# Minibinder mutations at the surface of PCu(A)C

The target is the bacterial copper chaperone PCu(A)C.

Target sequence: MKTSVVLLFTILLFSGCGDEPKKNPPQKSESDKIKNWARPGVQGQMSGAYFVYKNPLSSADTLISVYSPQAMMTQIHESYTTEDGLAGMREKKEIVVHSDETLVLKQGGLHVMLMNLKKDLSENDSVEVALEFTKAGTVKLKLPVKNNK

Starting binder sequence: DKNKEKGAEIIAKFLEKLKEEDVEEVNKAIAEFEKELGEPLPLDFQEILFRVTEFPEYTGKNLKKNAKFIVSKESSEKVEKYKEILKEILKELQ

Backbone model:
């Protein structure tokens, strides 16, 4: 009957390593300046990543896949809200970026969904994201992990 | 019906509480939920969790609607498990 208490004591010892940073309020001004970043996450969970990318070509290009070695599966998702107020996300398998257009992935819009993280992502870690475009080829980004909540 | 109504209430409280926590506490709470459940949460539930915790536009009414949607997709047995697990998790978050 008291074995659950022992587990709680053990959890408290484990979480002591991270208690300090979780009580600090997020630095909102820094997140407003940084557009290329990834959300912290726990192994096995989902997390998100955000960036901007300007098409440097004089013609349209198409983003056809995304990959990150930090996750078992990586997709571009589009967030939406139904008229009834339900939250939803759907995968975008291809995204056309017209000439001189900037592809914007931000909170509340398009985002990289990192699914089934291979390990924890903490501040000071980085997330690599490889974007595959039909014309530009592979574009690699290194996104700092930020606690922007 | 009564079970699902209570389940939606507890889920809505969980969603509301997660909006108040930093990302580290959110991740811990979700990990504990899945650990106690013995399986990953359904994709619809995972998507709602991500949307609710990442986007400030989700507030009281929207949280209740999303909680009702979650329970509408589940069996009564699963909703009972959610209620029991989340009752304990919410105590820890307060």
């Amino acid at each position: 009957m008291k074995t659950s208490v022992v587990l709680l004591f053990t959890i408290l010892l484990f979480s002591g390593c991270g208690d300090e940073p979780k009580k600090n309020p997020p630095q909102k001004s820094e997140s407003d300046k940084i557009k290329n970043w990834a959300r912290p996450g726990v192994q096995g969970q989902m997390s998100g990543a955000y960036f901007v990318y300007k098409n440097p070509l004089s013609s349209a290009d198409t983003l056809i896949s995304v990959y990150s070695p930090q996750a078992m599966m990586t997709q571009i998702h589009e967030s939406y809200t139904t008229e009834d107020g339900l939250a939803g996300m759907r995968e975008k398998k291809e995204i056309v970026v017209h000439s001189d257009e900037t592809l914007v992935l931000k909170q509340g819009g398009l985002h990289v969904m990192l699914m089934n993280l291979k390990k924890d992502l903490s501040e000071n870690d980085s997330v690599e994201v490889a974007l595959e475009f039909t014309k530009a080829g592979t574009v690699k980004l290194k996104l700092p992990v930020k606690n922007n909540k | 019906d009564k079970n699902k109504e209570k389940g939606a209430e507890i889920i809505a409280k969980f969603l509301e509480k997660l909006k108040e926590e930093d990302v580290e506490e959110v991740n811990k709470a979700i990990a504990e939920f899945e650990k106690e459940l013995g399986e990953p949460l359904p994709l619809d539930f995972q998507e709602i969790l991500f949307r609710v915790t990442e986007f400030p536009e989700y507030t009281g009414k929207n949280l209740k609607k999303n909680a009702k949607f979650i329970v509408s997709k589940e069996s009564s047995e699963k909703v009972e498990k959610y209620k029991e697990i989340l009752k304990e998790i919410l105590k820890e978050l307060q």

All structures and effects described here are computed predictions, not measurements, and real binding may differ.

## Helices 3 and 4 against the target's strands

Design 1 mutates N to D at position 66, and predicted binding is reduced. In the starting binder, N66 of helix 4 hydrogen bonds to the backbone of target G85 and A87 and rests against L86 and A87. The variant cannot be placed reliably, so its contacts are unknown. Aspartate keeps the shape of asparagine but trades a hydrogen bond donor for a negative charge, probably a poor match for backbone carbonyls. The starting binder remains the incumbent, the best design so far.

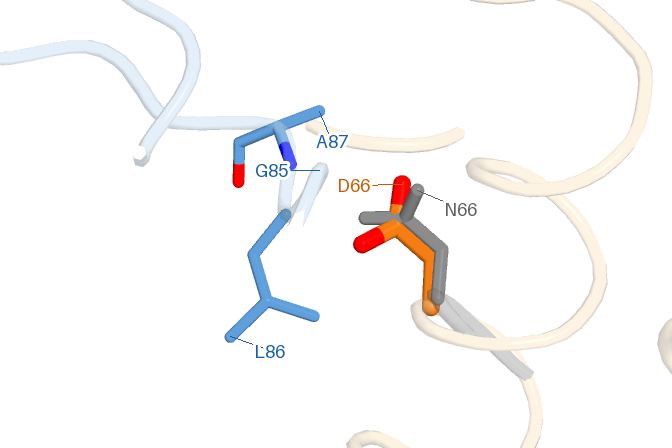
N to D at position 66 near target G85, L86 and A87, with the variant laid onto the earlier pose, the old side chain gray, the new one orange and target residues blue. Each close-up shows one of several predicted models, with close polar atoms joined by dashes; the discussion ignores those that don't recur across predictions.

Design 2 changes R to G at position 51, and the modelled interaction gets weaker. From helix 3, binder R51 lies against target S79, Y80, A87 and M89, and hydrogen bonds to T81 and the backbone of Y80 and G88. No dependable pose emerges for the variant. Glycine has no side chain to cover this patch and may also loosen the helix.

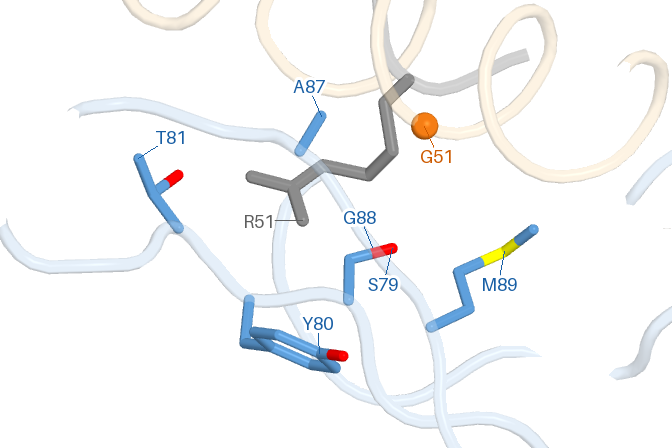
R to G at position 51, with target S79, Y80, T81, A87, G88 and M89.

With T to Q at position 53, design 3 leaves predicted binding essentially unchanged. Binder T53, in helix 3, only grazes target R39, whereas the longer glutamine hydrogen bonds to it. Other contacts shift both ways: binder E54 gains a hydrogen bond to the backbone of target G108, for example, while binder R51 loses its bond to target T81. The gains and losses may cancel, and the mutation is not kept.

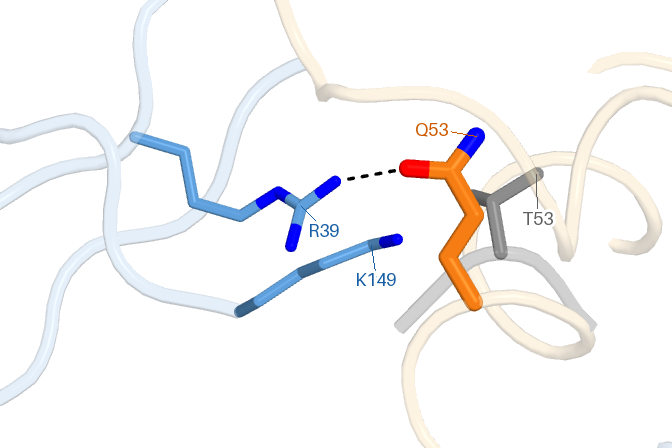
T to Q at position 53, with target R39 and K149.

Design 4 mutates F to E at position 50, which reduces predicted binding. The ring of binder F50, on helix 3, sits among target R39, S47, G48, M89, H111 and M113. The variant's placement is uncertain, but a carboxylate is probably costly to bury beside methionines, even with an arginine nearby, and it offers much less nonpolar surface.

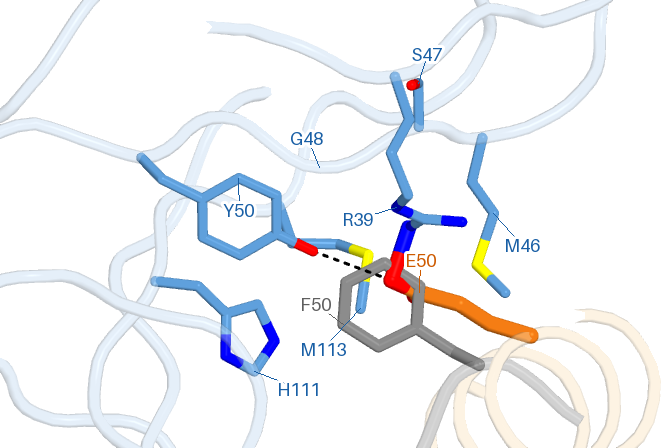
F to E at position 50, among target R39, M46, S47, G48, Y50, H111 and M113.

Design 5 combines R to F at position 51 with N to R at position 62, and the modelled interaction weakens. Phenylalanine cannot make the hydrogen bonds of binder R51, and its rigid ring may fit poorly along the target's strands. Binder N62, in helix 4, has only a glancing contact with target G85 to lose. The variant has no trustworthy pose, and the effects of the two mutations cannot be separated.

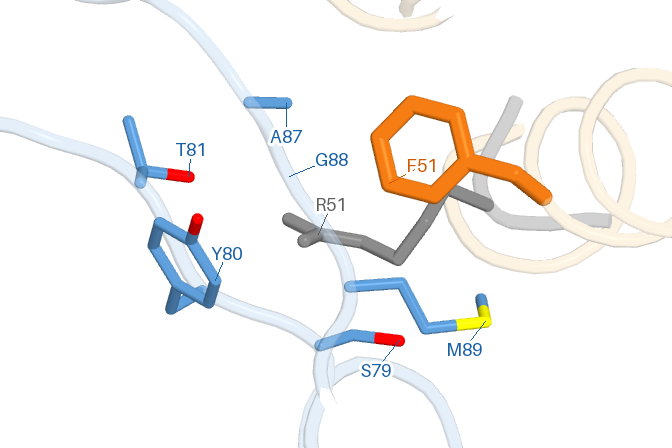
R to F at position 51, with target S79 to T81 and A87 to M89.

Design 6 pairs R to M at position 51 with N to Q at position 62, and predicted binding is improved. Binder M51 gives up the arginine's hydrogen bonds but settles against target S79, A87, G88 and M89. Binder Q62 only brushes target T81 and G85, while binder N27 gains a hydrogen bond to target R39.

Taken with the glycine and phenylalanine variants, this suggests that position 51 suits a long, flexible side chain that need not be charged. Neither mutation is tested alone, however, so the gain belongs to the pair. Both are carried forward in the new incumbent.

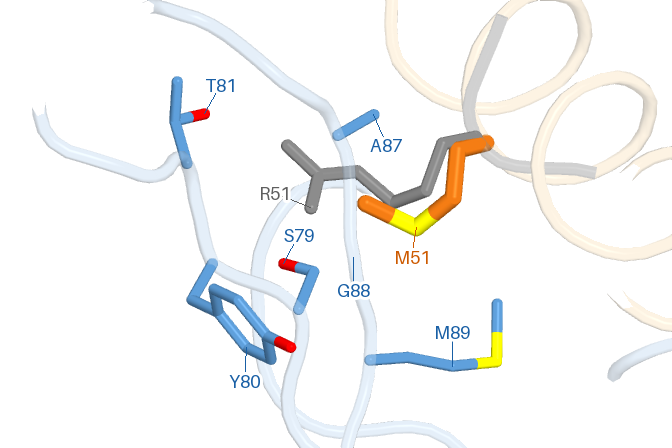
R to M at position 51, with target S79 to T81 and A87 to M89.

## Helix 3 and the loop that follows it

Design 7 changes E to R at position 57, and the modelled interaction gets much stronger. Neither side chain makes a lasting contact with the target from this loop position, so direct contacts do not explain the result. Next door, binder Y58 gains packing against target T81 and a hydrogen bond to it, a bond also seen in the starting binder. Binder V23 gains contact with target N147. The charge reversal may act through the loop's conformation or through longer-range electrostatics. This design becomes the incumbent.

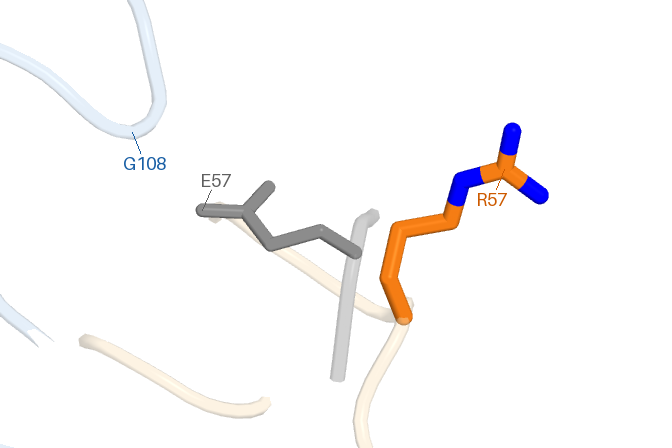
E to R at position 57, with target G108.

In design 8, Q to I at position 46 and F to H at position 50 together reduce predicted binding sharply. Binder I46 lies against target M46, as the glutamine does. Binder H50, however, keeps only target R39 from the broad patch that phenylalanine covers. The smaller, more polar ring is the likelier cause, in line with the glutamate result at this position, though a contribution from I46 cannot be excluded.

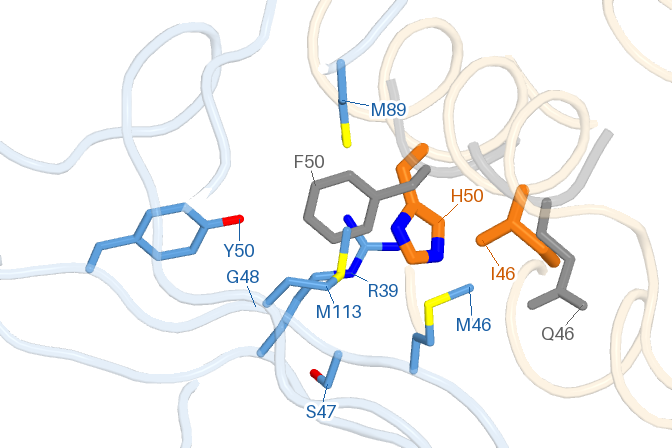
F to H at position 50 and Q to I at position 46, with target R39, M46, S47, G48, Y50, M89 and M113.

Design 9 mutates L to I at position 43, and predicted binding is reduced. Both side chains merely skim target M46, so the contacts offer no explanation. One possibility is that isoleucine, which branches close to the backbone, is less comfortable than leucine in helix 3.

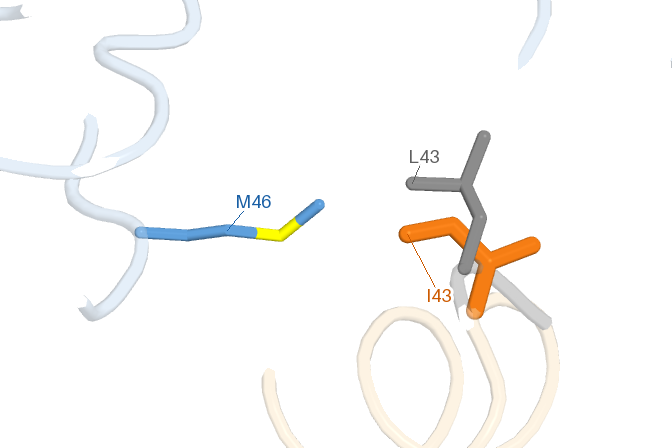
L to I at position 43, beside target M46.

Changing Y to L at position 58, in design 10, weakens the modelled interaction. Binder Y58 reaches from the loop to lie against target T81 and A87 and hydrogen bond to T81. Leucine is left with a marginal contact to T81. It probably lacks both the reach of the ring and the hydroxyl that suits a threonine partner. Design 7 remains the incumbent.

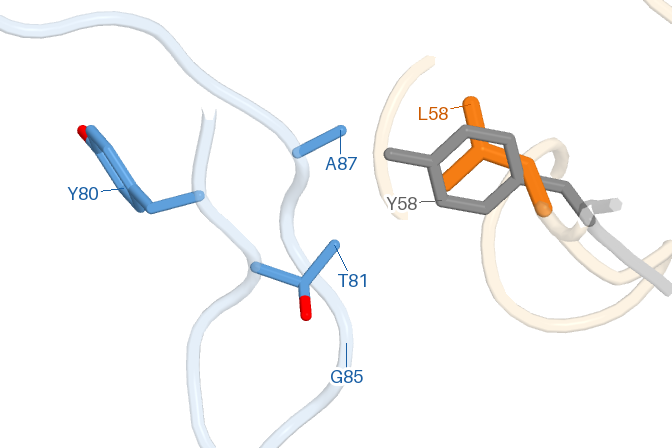
Y to L at position 58, with target Y80, T81, G85 and A87.

## Helix 4 and the surface around target L86

Design 11 joins Y to E at position 58 with N to S at position 66, and predicted binding is greatly reduced. Binder E58 holds no stable target contact. The short S66 loses the asparagine's hydrogen bonds to the backbone of target G85 and A87 and scarcely reaches L86. Binder F69 also comes away from target L86. Disturbing two neighbouring attachment points plausibly loosens this side of the interface, although the share of each mutation is unknown.

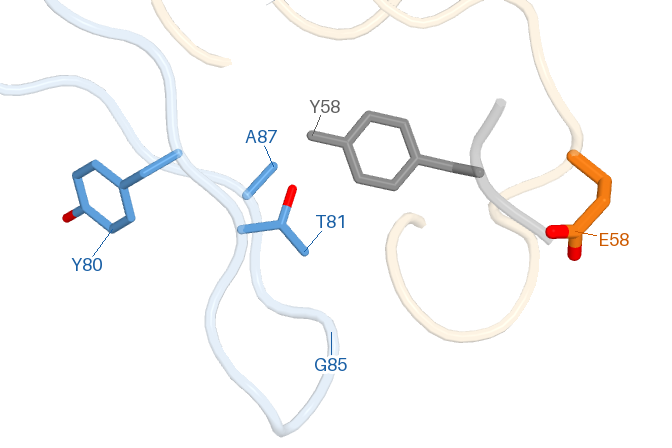
Y to E at position 58, with target Y80, T81, G85 and A87.

Design 12 changes F to V at position 69, and the modelled interaction gets weaker. Valine still touches target L86 from helix 4, but presumably covers less of that nonpolar side chain than the ring does. Among other shifts, binder M51 loses packing with target S79, and binder E54 exchanges packing against target R39 for Q107. The incumbent keeps F69.

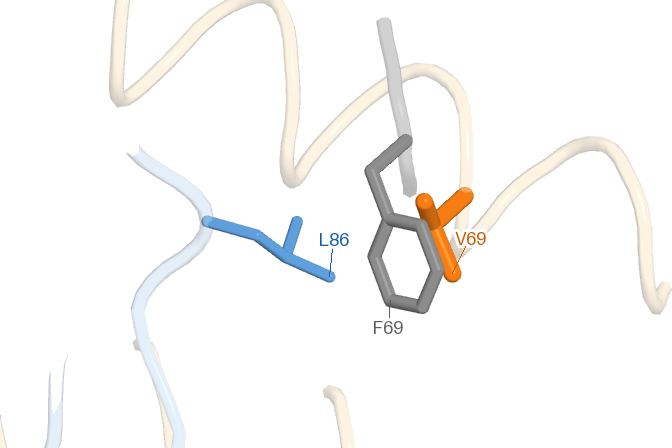
F to V at position 69, beside target L86.

Design 13 carries T to S at position 53 and N to Q at position 66, and predicted binding is about the same. In the incumbent, binder T53 hydrogen bonds to target R39 and, through its own backbone, to target K149; serine preserves both bonds. Binder Q66 rests on target L86 and A87 and keeps the bond to the A87 backbone, though not the one to G85. Binder I48 gains contact with target A87, while binder Y58 loses its hold on target T81.

Set beside the aspartate and serine variants, this suggests that position 66 needs a neutral amide able to reach the target's backbone. Neither mutation is carried forward.

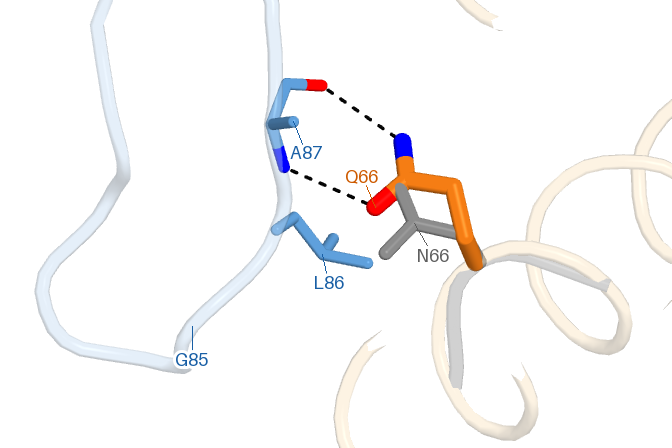
N to Q at position 66, with target G85, L86 and A87.

## The target's loops

In design 14, E to H at position 34 accompanies F to V at position 69, and the modelled interaction becomes much weaker. Binder E34, in helix 2, hardly meets target Q45, whereas histidine lies against both V42 and Q45. Binder V69 still touches target L86. Further along helix 2, however, V23 loses contact with target R39 and P40, and N27 loses its hydrogen bond to the target's P40 backbone.

The valine mutation alone costs less in design 12, so H34 appears to add to the loss. Its new contacts may come at the price of displacing the rest of the helix. The incumbent stands.

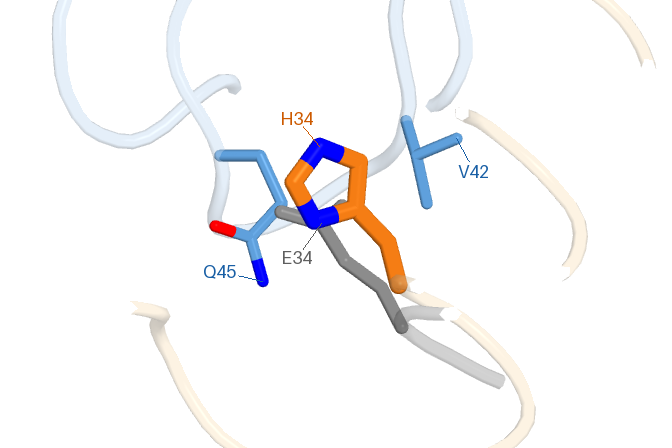
E to H at position 34 near target V42 and Q45, with the old binder laid onto the new pose.

Design 15 mutates F to P at position 55, and predicted binding is improved. In the loop after helix 3, binder F55 leans on target G108, while proline meets Q107 instead. Binder E54 also gains packing against target Q107, and the backbone of binder F50 gains a hydrogen bond to target R39, although binder V23 loses target N147. Proline restricts the backbone and may hold the loop in a shape that presents its neighbours well. The mutation is kept.

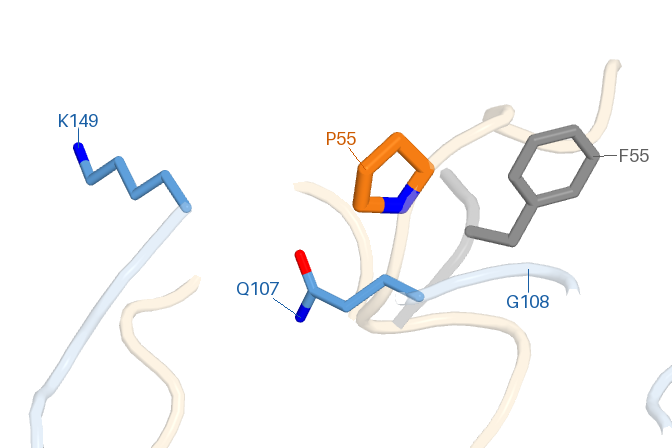
F to P at position 55, with target Q107, G108 and K149.

## The whole interface

Design 15 is the best of the series, with predicted binding much improved over the starting binder. It carries R to M at position 51, F to P at position 55, E to R at position 57 and N to Q at position 62, and its interface is modelled with confidence.

Final binder sequence: DKNKEKGAEIIAKFLEKLKEEDVEEVNKAIAEFEKELGEPLPLDFQEILFMVTEPPRYTGKQLKKNAKFIVSKESSEKVEKYKEILKEILKELQ

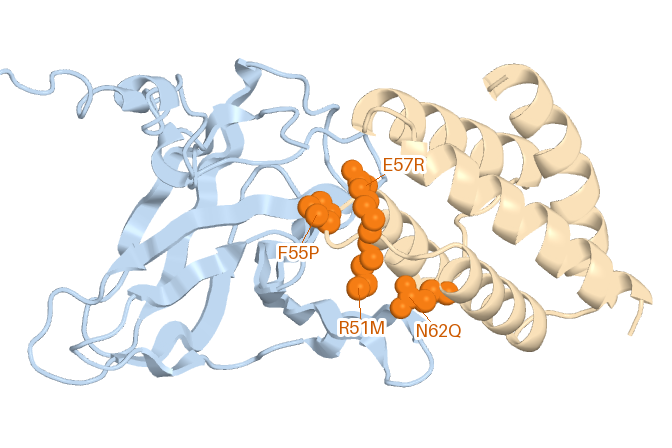
The whole final complex, with the target pale blue, the binder pale orange and side chains that differ from the start as orange spheres.

On binder helix 3, the predictions favor a large nonpolar ring at position 50, set among target R39, M46, S47, G48, M89, H111 and M113. Beside it, they favor a long, flexible side chain at position 51, with methionine doing best in the company of Q62.

In the following loop, they favor proline at 55, arginine at 57 despite its lack of a steady contact, and tyrosine at 58 to reach target T81 and A87. On helix 4, they favor a neutral amide at 66 for the target's backbone and a bulky nonpolar side chain at 69 over target L86. Binder E54 forms a salt bridge with target R39, and binder V23, N27 and I30 line the target loop from R39 to Q45, but these positions are never varied, so their preferences are untested.

The predictions disfavor glutamate at 50, glycine at 51, isoleucine at 43, leucine at 58, aspartate at 66 and valine at 69. With less certainty, because each appears only in a pair, they also argue against histidine at 34 or 50, phenylalanine at 51, glutamate at 58 and serine at 66.